Editing a small helical binder against a methyltransferase, one round at a time

The target is release factor glutamine methyltransferase from Alphaproteobacteria, an enzyme that methylates a glutamine in the release factors that end protein synthesis. The sequence shown may be only one domain of it.

Target sequence: MTETTEDRFLDGALKLLQPAKGYRAGADPVFLAAATDAKPDQRVLELGCGVGVALFCLMHRVPDLEVVGVERNPELADLARLNAKAGNFAAEIITADLSELPVNLKARSFDQVIANPPFFDRTRGTSAAETSREGGRGEDTPLATWIDVAVRRLAPGGTLTLIQRTERLQSILSLFDERLGSIRITPLSSREGRPSQNAIVAAKKGGRASLVLEAPLVLHDGARHDGDRDSYSRQAKKILRDGQSLSDVRLVHR

The starting design is a 64-residue minibinder, a short loop followed by two helices.

Starting design: MKIEDMKLDDLLDGAENALVEVKWAYKKGDAKELREDIEMLLLLLDAAIEEFDYEFFGIPRRRR

A model of the two together, with the target as the first chain:
């Protein structure tokens, strides 16, 4: 039995169980949900949903979504089901490996597909050297599989939204084939003037618009971390505390 | 949700998407994927006929 904690998201509007040790969701799934421009009654799929943080943040903001989450780790998937029940979220959680999705899921189409693929084991303290050494390419699902599964589950006109480290952007873009276009990249910078180390990448199935690189979303005020995470920028606070969409916090033109 | 529980609208949406993937697999020359995509399209269309018969003619579905 995995020991769990109950963690607060969106300033306590969501209280979700997570494992006490090992993988624990940070801010990335909250930003992924904020960047997902879902509308009521749409069908949403998250690949690698973990305990459901991104899905439930999204469902908290947007009513009447049809939500499916896929997670290969049965303990995380079970926690996602408990979190859905506790929060009264009508979400379907499927325990499955992306390389072997059940036939019933492969028959379905989604307006939104979202993912936060792991990058060389997202746990703190795990080195990049361990990732390059692992038989983990045989145990970890390759990025190409994440993207191909996502594209195949998207209905025409649907949107894939990813959050990932910027060092993977070349790989992500090289894996986007002609089925995906209208690419939009929003860099996330820790502080003004610093290089972005994370980005949100959105692409539309059948999209034909040119790629847009957005101005970075700056997460913290000031040039220097002064010890307290309450230095979040106004836009980051609106996302992390209030659960607002990225479009809403960037104002007007969206 | 199982294919047998899908409504006609959902089955038709699934079939449309399956056809998009058939065309893509054919274009890139992936014979295994092409066959699998055709099989999925056939499965969805077969389910759509059964659901159509139920909804429009009252013919009972099998194995619900």
């Amino acid at each position: 039995m995995t020991e769990t904690t109950e963690d607060r998201f969106l300033d306590g509007a969501l209280k979700l169980l997570q494992p006490a040790k090992g993988y624990r969701a940070g801010a990335d799934p909250v930003f992924l949900a904020a960047a997902t421009d879902a509308k009521p009654d749409q069908r949403v799929l998250e690949l690698g949903c973990g305990v459901g943080v991104a899905l439930f943040c999204l469902m908290h903001r947007v009513p009447d979504l049809e939500v499916v989450g896929v997670e290969r780790n049965p303990e995380l998937a079970d926690l996602a089901r408990l979190n859905a029940k506790a929060g009264n979220f009508a979400a379907e959680i499927i325990t499955a490996d992306l390389s072997e999705l059940p036939v019933n899921l492969k028959a379905r189409s989604f307006d939104q597909v979202i993912a936060n693929p792991p990058f060389f084991d997202r746990t703190r303290g795990t080195s990049a050297a361990e990732t390059s050494r692992e038989g983990g390419r045989g145990e970890d699902t390759p990025l190409a599989t994440w993207i191909d599964v996502a594209v195949r589950r998207l209905a025409p006109g649907g949107t894939l939204t990813l959050i990932q480290r910027t060092e993977r952007l070349q790989s992500i873009l090289s894996l986007f084939d002609e089925r995906l276009g209208s690419i939009r990249i929003t860099p996330l910078s820790s502080r003004e003037g610093r290089p972005s180390q994370n980005a949100i990448v959105a692409a539309k199935k059948g999209g034909r618009a040119s790629l847009v690189l957005e101005a970075p979303l700056v997460l913290h005020d000031g040039a220097r971390h002064d010890g307290d995470r309450d230095s979040y920028s106004r836009q980051a606070k609106k996302i992390l505390r209030d659960g607002q969409s990225l479009s809403d916090v960037r104002l007007v033109h969206r | 949700m199982k294919i047998e529980d899908m409504k006609l609208d959902d089955l038709l949406d699934g079939a449309e998407n399956a056809l998009v993937e058939v065309k893509w697999a054919y274009k890139k020359g992936d014979a295994k994927e092409l066959r699998e995509d055709i099989e999925m399209l056939l499965l969805l269309l077969d389910a759509a006929i059964e659901e159509f018969d139920y909804e429009f003619f009252g013919i009972p579905r099998r194995r619900r």

Its site on the target is rich in positive charge, with R43, K106, R108, R152, R153, R179 and K205 all close by, and has a few small or greasy spots such as A107 and P156. The binder's opening loop lies along one edge: the backbone of M1 hydrogen-bonds to the target's E92, K2 rests on N104 and I3 on A107. Helix 1 carries most of the polar contacts. D13 pairs with the target's R43, N17 hydrogen-bonds to K205 and to the backbone of R152, E21 forms salt bridges with R152, R179 and K205, W24 covers D177, E178 and R179, and K27 pairs with E178. On helix 2, E33 and D37 both pair with R152, while M40 and L44 sit against A107.

The structures are models, and every verdict on binding below is a prediction drawn from a score of the modelled interface, not a laboratory measurement. Each round changed the working design, meaning the best one so far, and was compared with it.

The first round made a single edit, E21→F, which is predicted to diminish binding by a wide margin. E21 sits on helix 1 with three positive target residues around it, R152, R179 and K205, and it made salt bridges to all of them. Phenylalanine can make none, and the model gave no trustworthy placement for it. A likely reason is that a bulky, uncharged ring suits this crowded, charged spot poorly. The edit was dropped.

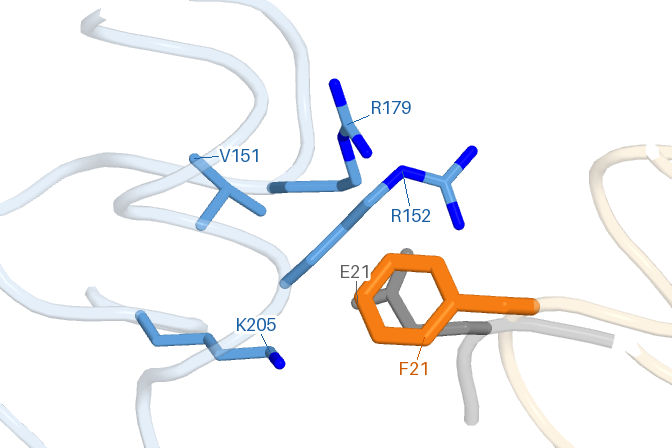
Close-up of E21→F, with the old side chain in gray, the new one in orange and the target's V151, R152, R179 and K205 in blue. Throughout, dashed lines are the polar contacts of just the one model drawn; the text counts only contacts that most of the models share.

Next came E16→L, also on helix 1, and binding is predicted to stay about where it was. E16 had only a glancing contact with the target's P156, and the leucine made no lasting contact at all. Nearby, the binder's N17 picked up a contact with S109. With so little at stake at position 16, a small effect is unsurprising. The working design kept its glutamate.

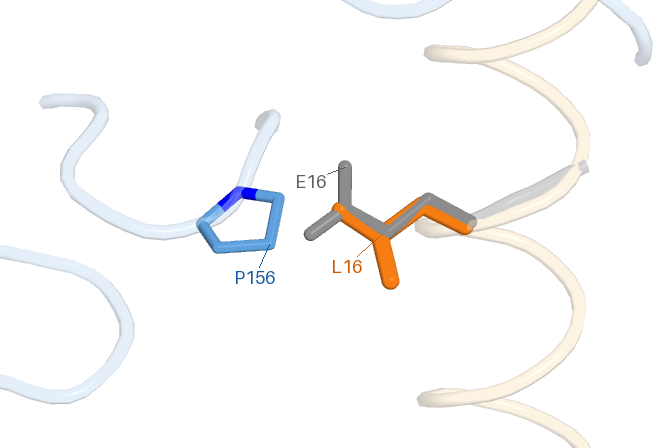
Close-up of E16→L beside the target's P156.

The following round paired K2→N in the loop with D37→E on helix 2, and together they left predicted binding essentially unchanged. N2 exchanged the lysine's contact with the target's N104 for a hydrogen bond to the same residue. E37 kept the salt bridge to R152 that D37 had made. Both swaps preserved the kind of contact each position offers, which probably explains the flat result. Neither was carried forward.

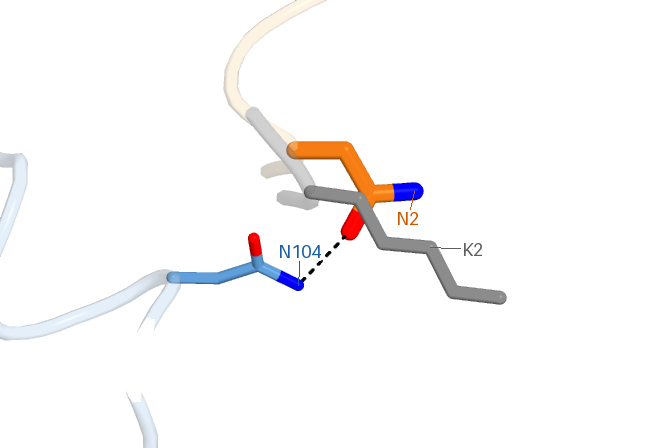
Close-up of K2→N beside the target's N104.

Three edits on helix 2 were then made at once: D37→Q, L43→Q and L44→Y. The set is predicted to diminish binding severely. Before the change, D37 held the target's R152 by charge, L43 lay at the margin near V103, and L44 rested on A107. None of the replacements had a reliable modelled position. Glutamine has no charge to offer R152, and tyrosine is much larger than leucine, but the round can't say which edit did the damage. All three were discarded.

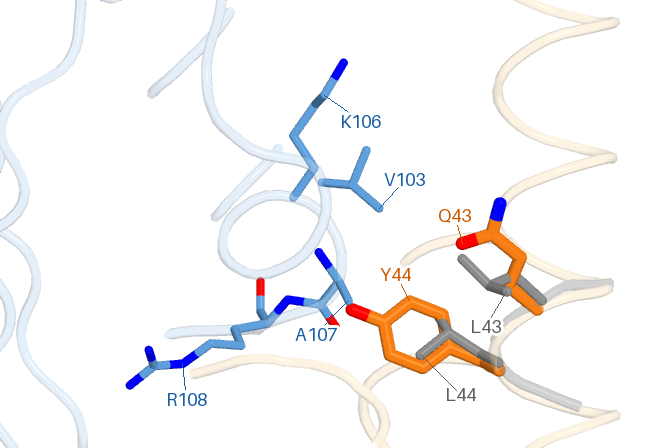
Close-up of L44→Y and L43→Q, laid onto the earlier design's pose, near the target's V103, K106, A107 and R108.

Position 21 came up again with E21→V, and this time no real change in binding is expected. The valine gave up all three salt bridges and kept only its contact with the target's R152. Elsewhere, N17 gained a contact with S109 and M40 one with V103, which may have made up part of the loss. Set beside the phenylalanine result, this suggests that the size of the side chain matters more here than the loss of charge. E21 stayed in the working design.

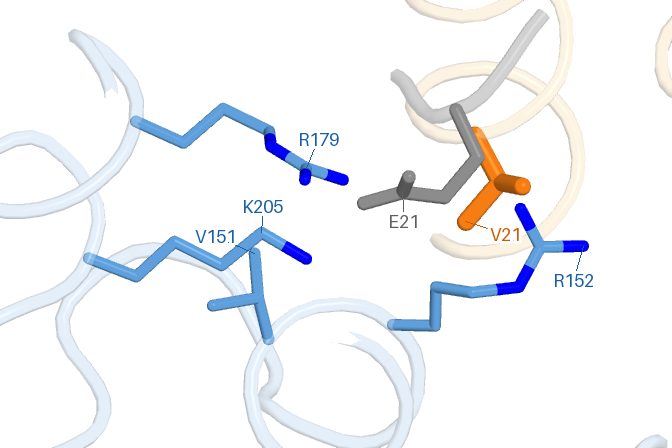
Close-up of E21→V among the target's V151, R152, R179 and K205.

In the next round the edit was N17→Q, and the predicted effect is a steep drop in binding. N17 sits midway along helix 1, where its side chain hydrogen-bonded to the target's K205 and to the backbone of R152. Glutamine carries the same amide group on a chain one carbon longer, yet it found no dependable place in the model. The extra length is the plain difference between the two, so a poor fit is the likeliest cause. Asparagine was kept.

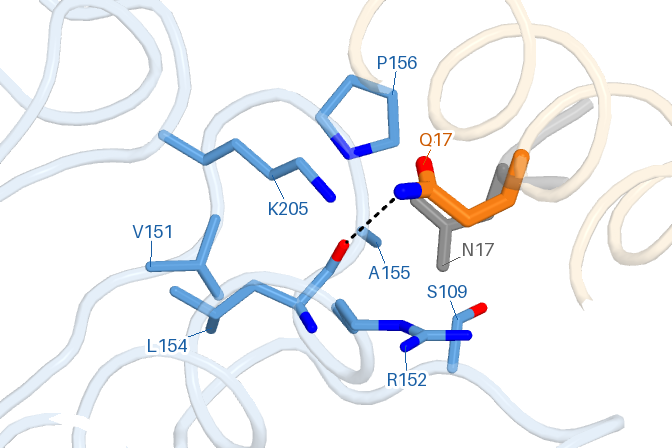
Close-up of N17→Q among the target's S109, V151, R152, L154, A155, P156 and K205.

Another triple followed, M1→A, E21→Q and E33→Q, with predicted binding holding level. A1 still hydrogen-bonded to the target's E92, as expected when the bond comes from the binder's backbone and not its side chain. Q21 exchanged its salt bridges for a hydrogen bond to R152, and Q33 kept touching R152 without the charge pairing. E33 had also sat near the target's D148, a like charge, so removing its own charge may have had both a cost and a benefit. The working design did not change.

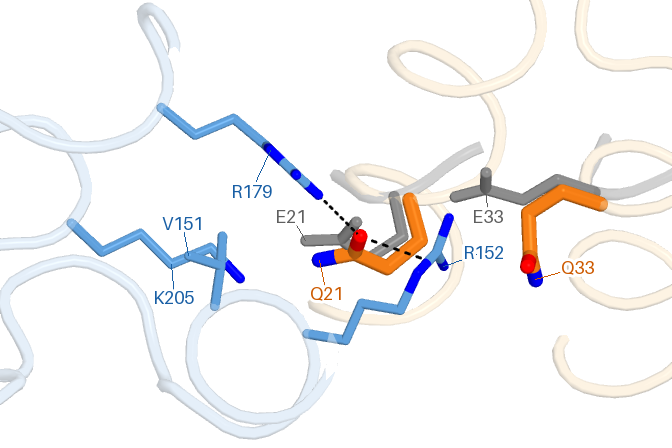
Close-up of E21→Q and E33→Q near the target's V151, R152, R179 and K205.

M1→I, E16→Y and L44→R were tried together, and the combination is predicted to weaken binding greatly. None of the three new side chains settled into a confident position. L44 had been resting on the target's A107, in a neighborhood that also holds K106 and R108. A long, positively charged arginine is a doubtful guest there, though the other two edits may share the blame. All three were left behind.

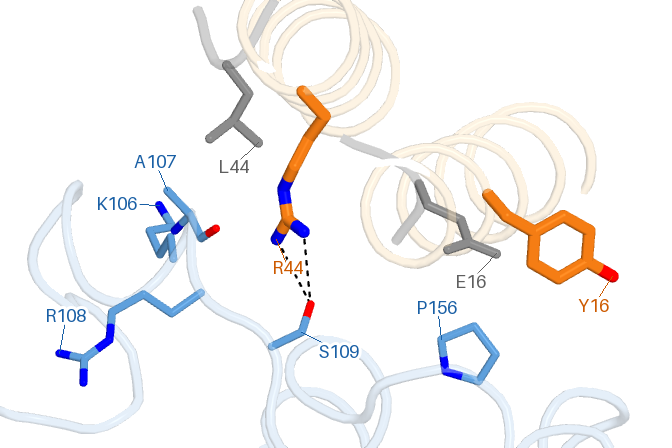
Close-up of L44→R and E16→Y near the target's K106, A107, R108, S109 and P156.

The loop was revisited with K2→R, an edit predicted to make no meaningful difference to binding. Arginine lay against the target's N104 just as lysine had. Both are long and positively charged, so a near-identical result is easy to accept. Lysine remained.

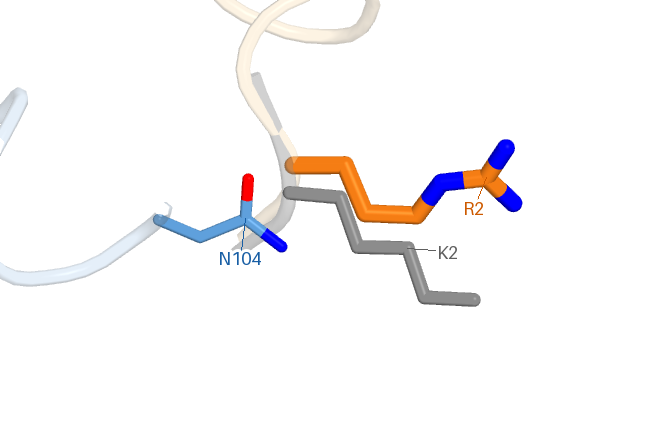
Close-up of K2→R beside the target's N104.

V20→Y on helix 1 and E33→M on helix 2 were then introduced as a pair, and they are predicted to boost binding. V20 had only grazed the target's K205, whereas Y20 reached P156, R179 and K205. M33 kept the contact with R152 while losing both the salt bridge to it and the like charge near D148. N17 also gained a contact with S109. The larger aromatic side chain at position 20 probably helped by covering more of the target, but the two edits were never separated. Both were carried forward.

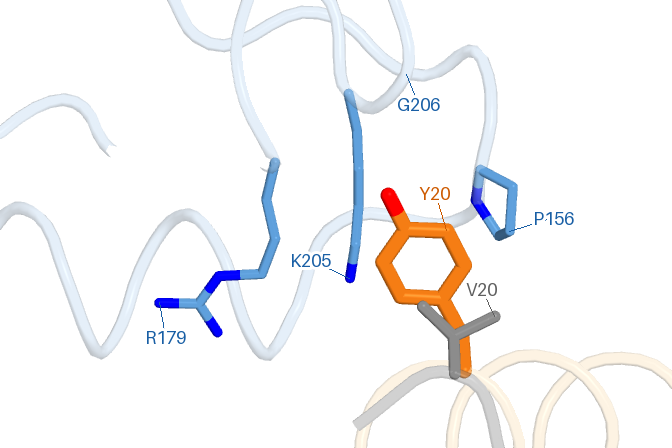
Close-up of V20→Y near the target's P156, R179, K205 and G206.

On that new working design, N17→G was combined with M40→L, and the pair is predicted to leave binding much the same. Glycine lost every contact N17 had made, including the hydrogen bonds to the target's R152 backbone and K205. L40 held the same ground as M40, against K106 and A107, while M6 reached A107 and E16 reached P156. These gains may have offset the loss. The result also suggests that the earlier glutamine failed through poor fit more than through missing hydrogen bonds. Neither edit was kept.

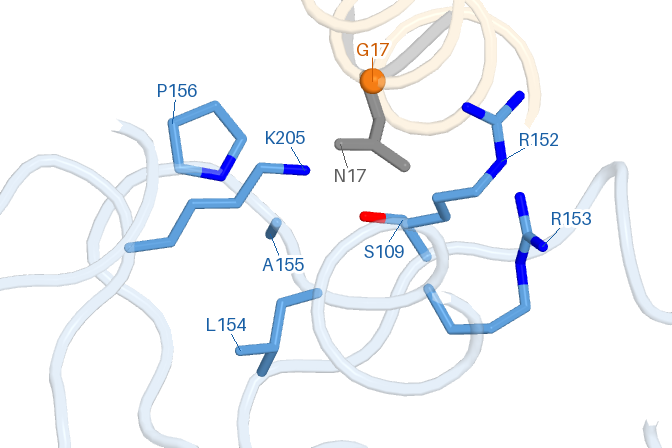
Close-up of N17→G near the target's S109, R152, R153, L154, A155, P156 and K205.

W24→E was tested alone and is predicted to cut binding heavily. W24, further along helix 1, had spread over the target's D177, E178 and R179. The glutamate still touched R179 but brought its negative charge close to that of E178. Trading a broad aromatic surface for a charge that a neighbor repels is a reasonable explanation. Tryptophan stayed.

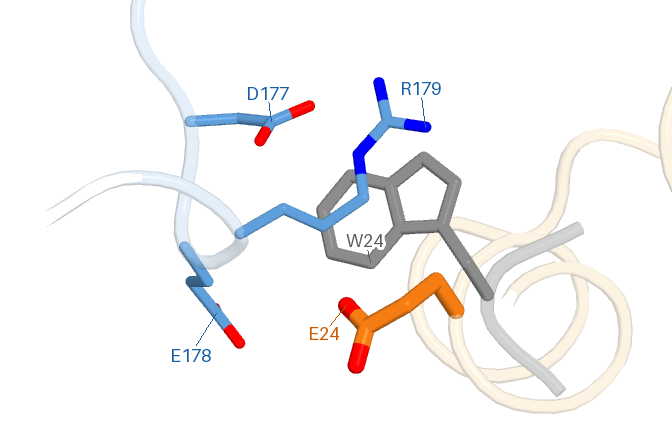
Close-up of W24→E near the target's D177, E178 and R179.

The next single edit was L44→F, and a large loss of binding is predicted. L44 had been lying on the target's A107, and the phenylalanine had no reliable pose. Both residues are hydrophobic, so greasiness is not the issue; the ring is simply bigger, and there may be no room for it. The working design kept leucine.

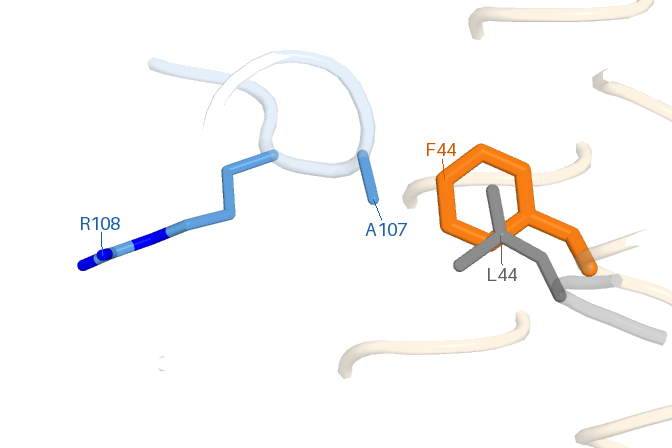
Close-up of L44→F near the target's A107 and R108.

Three helix 1 edits arrived together, D13→E, G14→F and W24→Y, and the set is predicted to strengthen binding. E13 kept the salt bridge with the target's R43, and the binder's D10 now formed one too. G14 had scarcely met the target, while F14 lay across R43, A107, R108 and S109. Y24 stayed against E178 and R179 and added a hydrogen bond to D177, and N17 gained a contact with P156. Filling the empty space at position 14 is an appealing explanation, but the credit belongs to the set. All three were carried forward.

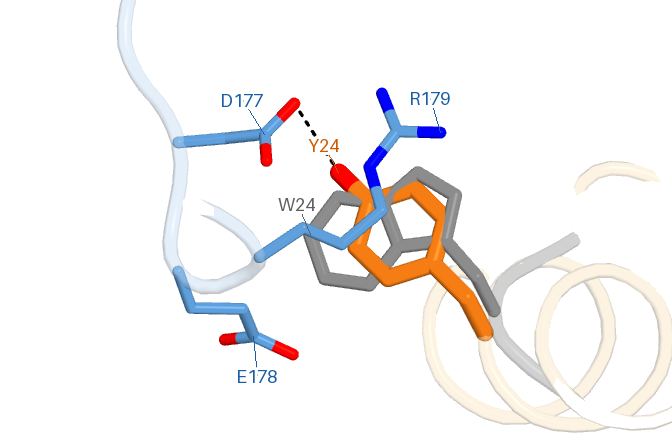
Close-up of W24→Y near the target's D177, E178 and R179.

Then came E51→A, far along helix 2, which is predicted to improve binding. Neither the glutamate nor the alanine had any steady contact with the target, so the contacts do not explain the gain. One possibility is an indirect effect, since alanine favors helix and removes a charge, but nothing in the interface confirms it. The edit joined the working design.

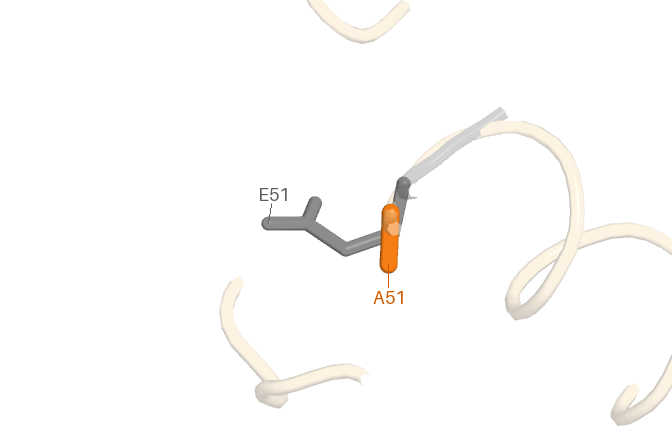
Close-up of E51→A, with no target residue near enough to be drawn.

Position 14 was tested again with F14→I, and binding is predicted to suffer badly. The phenylalanine had covered the target's R43, A107, R108 and S109, and the isoleucine had no trustworthy placement there. Isoleucine is hydrophobic too, but it is smaller and has no flat ring, which suggests that the aromatic shape matters in this setting. F14 was retained.

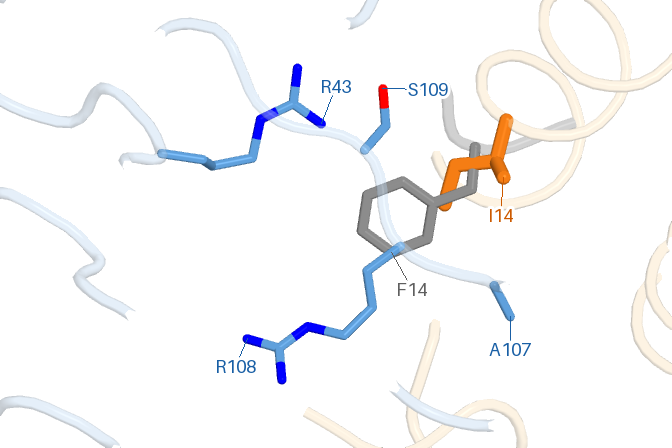
Close-up of F14→I near the target's R43, A107, R108 and S109.

E21→W brought another large ring to position 21, and it is predicted to diminish binding, clearly though less drastically than phenylalanine had. W21 was well placed in the model, touching the target's V151, R152, R179 and K205 and hydrogen-bonding to the backbone of R152, and K28 gained a salt bridge with E178. Its neighbors paid for it, however: N17 lost a hydrogen bond to the backbone of L154, and Y20 lost its contacts with P156 and R179. The bulk of the new ring probably disturbed them. Glutamate was kept.

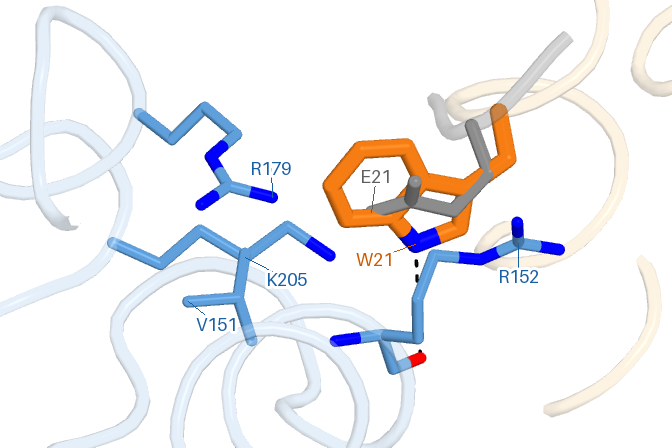
Close-up of E21→W among the target's V151, R152, R179 and K205.

The round after that made the edit F14→R, and the predicted result is a severe loss of binding. R14 hydrogen-bonded to the backbone of the target's K106 and touched A107 and R108, but it also sat near R153, a like charge. M6 gained a contact with A107, while D10 lost its salt bridge with R43, N17 its contact with S109 and Y20 its contact with P156. Giving up the aromatic ring for a positive charge in a positive neighborhood fits this outcome. The edit was rejected, and F14 stayed.

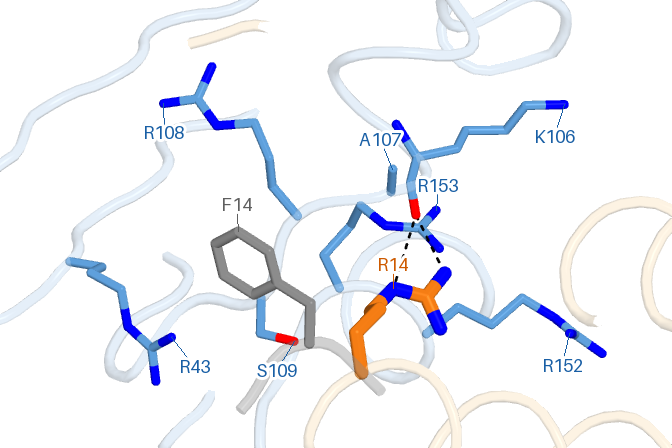
Close-up of F14→R near the target's R43, K106, A107, R108, S109, R152 and R153.

That leaves the design with V20→Y, E33→M, D13→E, G14→F, W24→Y and E51→A as the overall best, and its predicted binding is far stronger than that of the starting design.

Final design: MKIEDMKLDDLLEFAENALYEVKYAYKKGDAKMLREDIEMLLLLLDAAIEAFDYEFFGIPRRRR

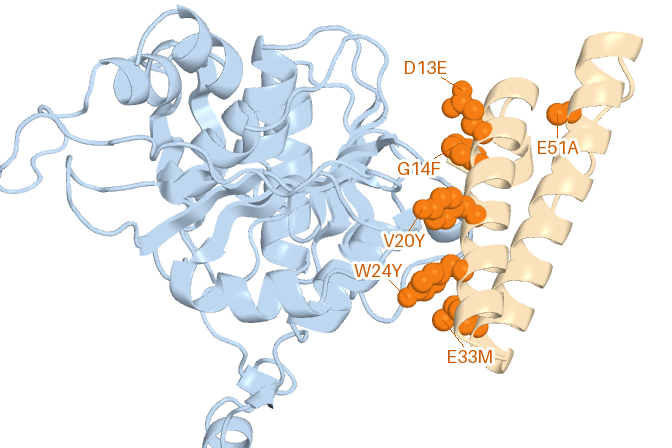
The whole final complex, with the target in pale blue, the binder in pale orange and the side chains that differ from the start shown as orange spheres.

What does this target want from a binder? The predictions favor a helix 1 that mixes acids, aromatics and one compact polar residue. Acids at positions 10 and 13 suit the target's R43, although the change from D13 to E13 was only seen alongside others. At position 14, once phenylalanine is in place, neither isoleucine nor arginine is an acceptable substitute. Position 20 appears to welcome tyrosine over P156, R179 and K205, with the caution that it arrived together with E33→M. Position 24 calls for an aromatic facing D177, E178 and R179, and a negative charge there should be avoided.

Two helix 1 positions are mainly about size. At 17, asparagine fits and the longer glutamine does not; glycine was tolerated, but only in company with M40→L. At 21, glutamate suits the cluster of R152, R179 and K205, and valine does about as well, while the large rings of phenylalanine and tryptophan are best avoided.

On helix 2, an acid at 37 matches R152, and aspartate and glutamate look interchangeable; the one uncharged replacement failed as part of a group. Position 33 seems not to need its charge, since glutamine and methionine both appeared in sets that held or improved predicted binding. Position 40 wants a flexible hydrophobic residue against K106 and A107. Position 44 should stay leucine: phenylalanine failed alone, and tyrosine and arginine failed in groups. In the loop, the contacts with E92 and N104 survived several substitutions, so little seems to depend on the exact side chains at positions 1 and 2. Finally, E51→A is a reminder that a residue far from the target can still shift the prediction, even when the contacts offer no reason.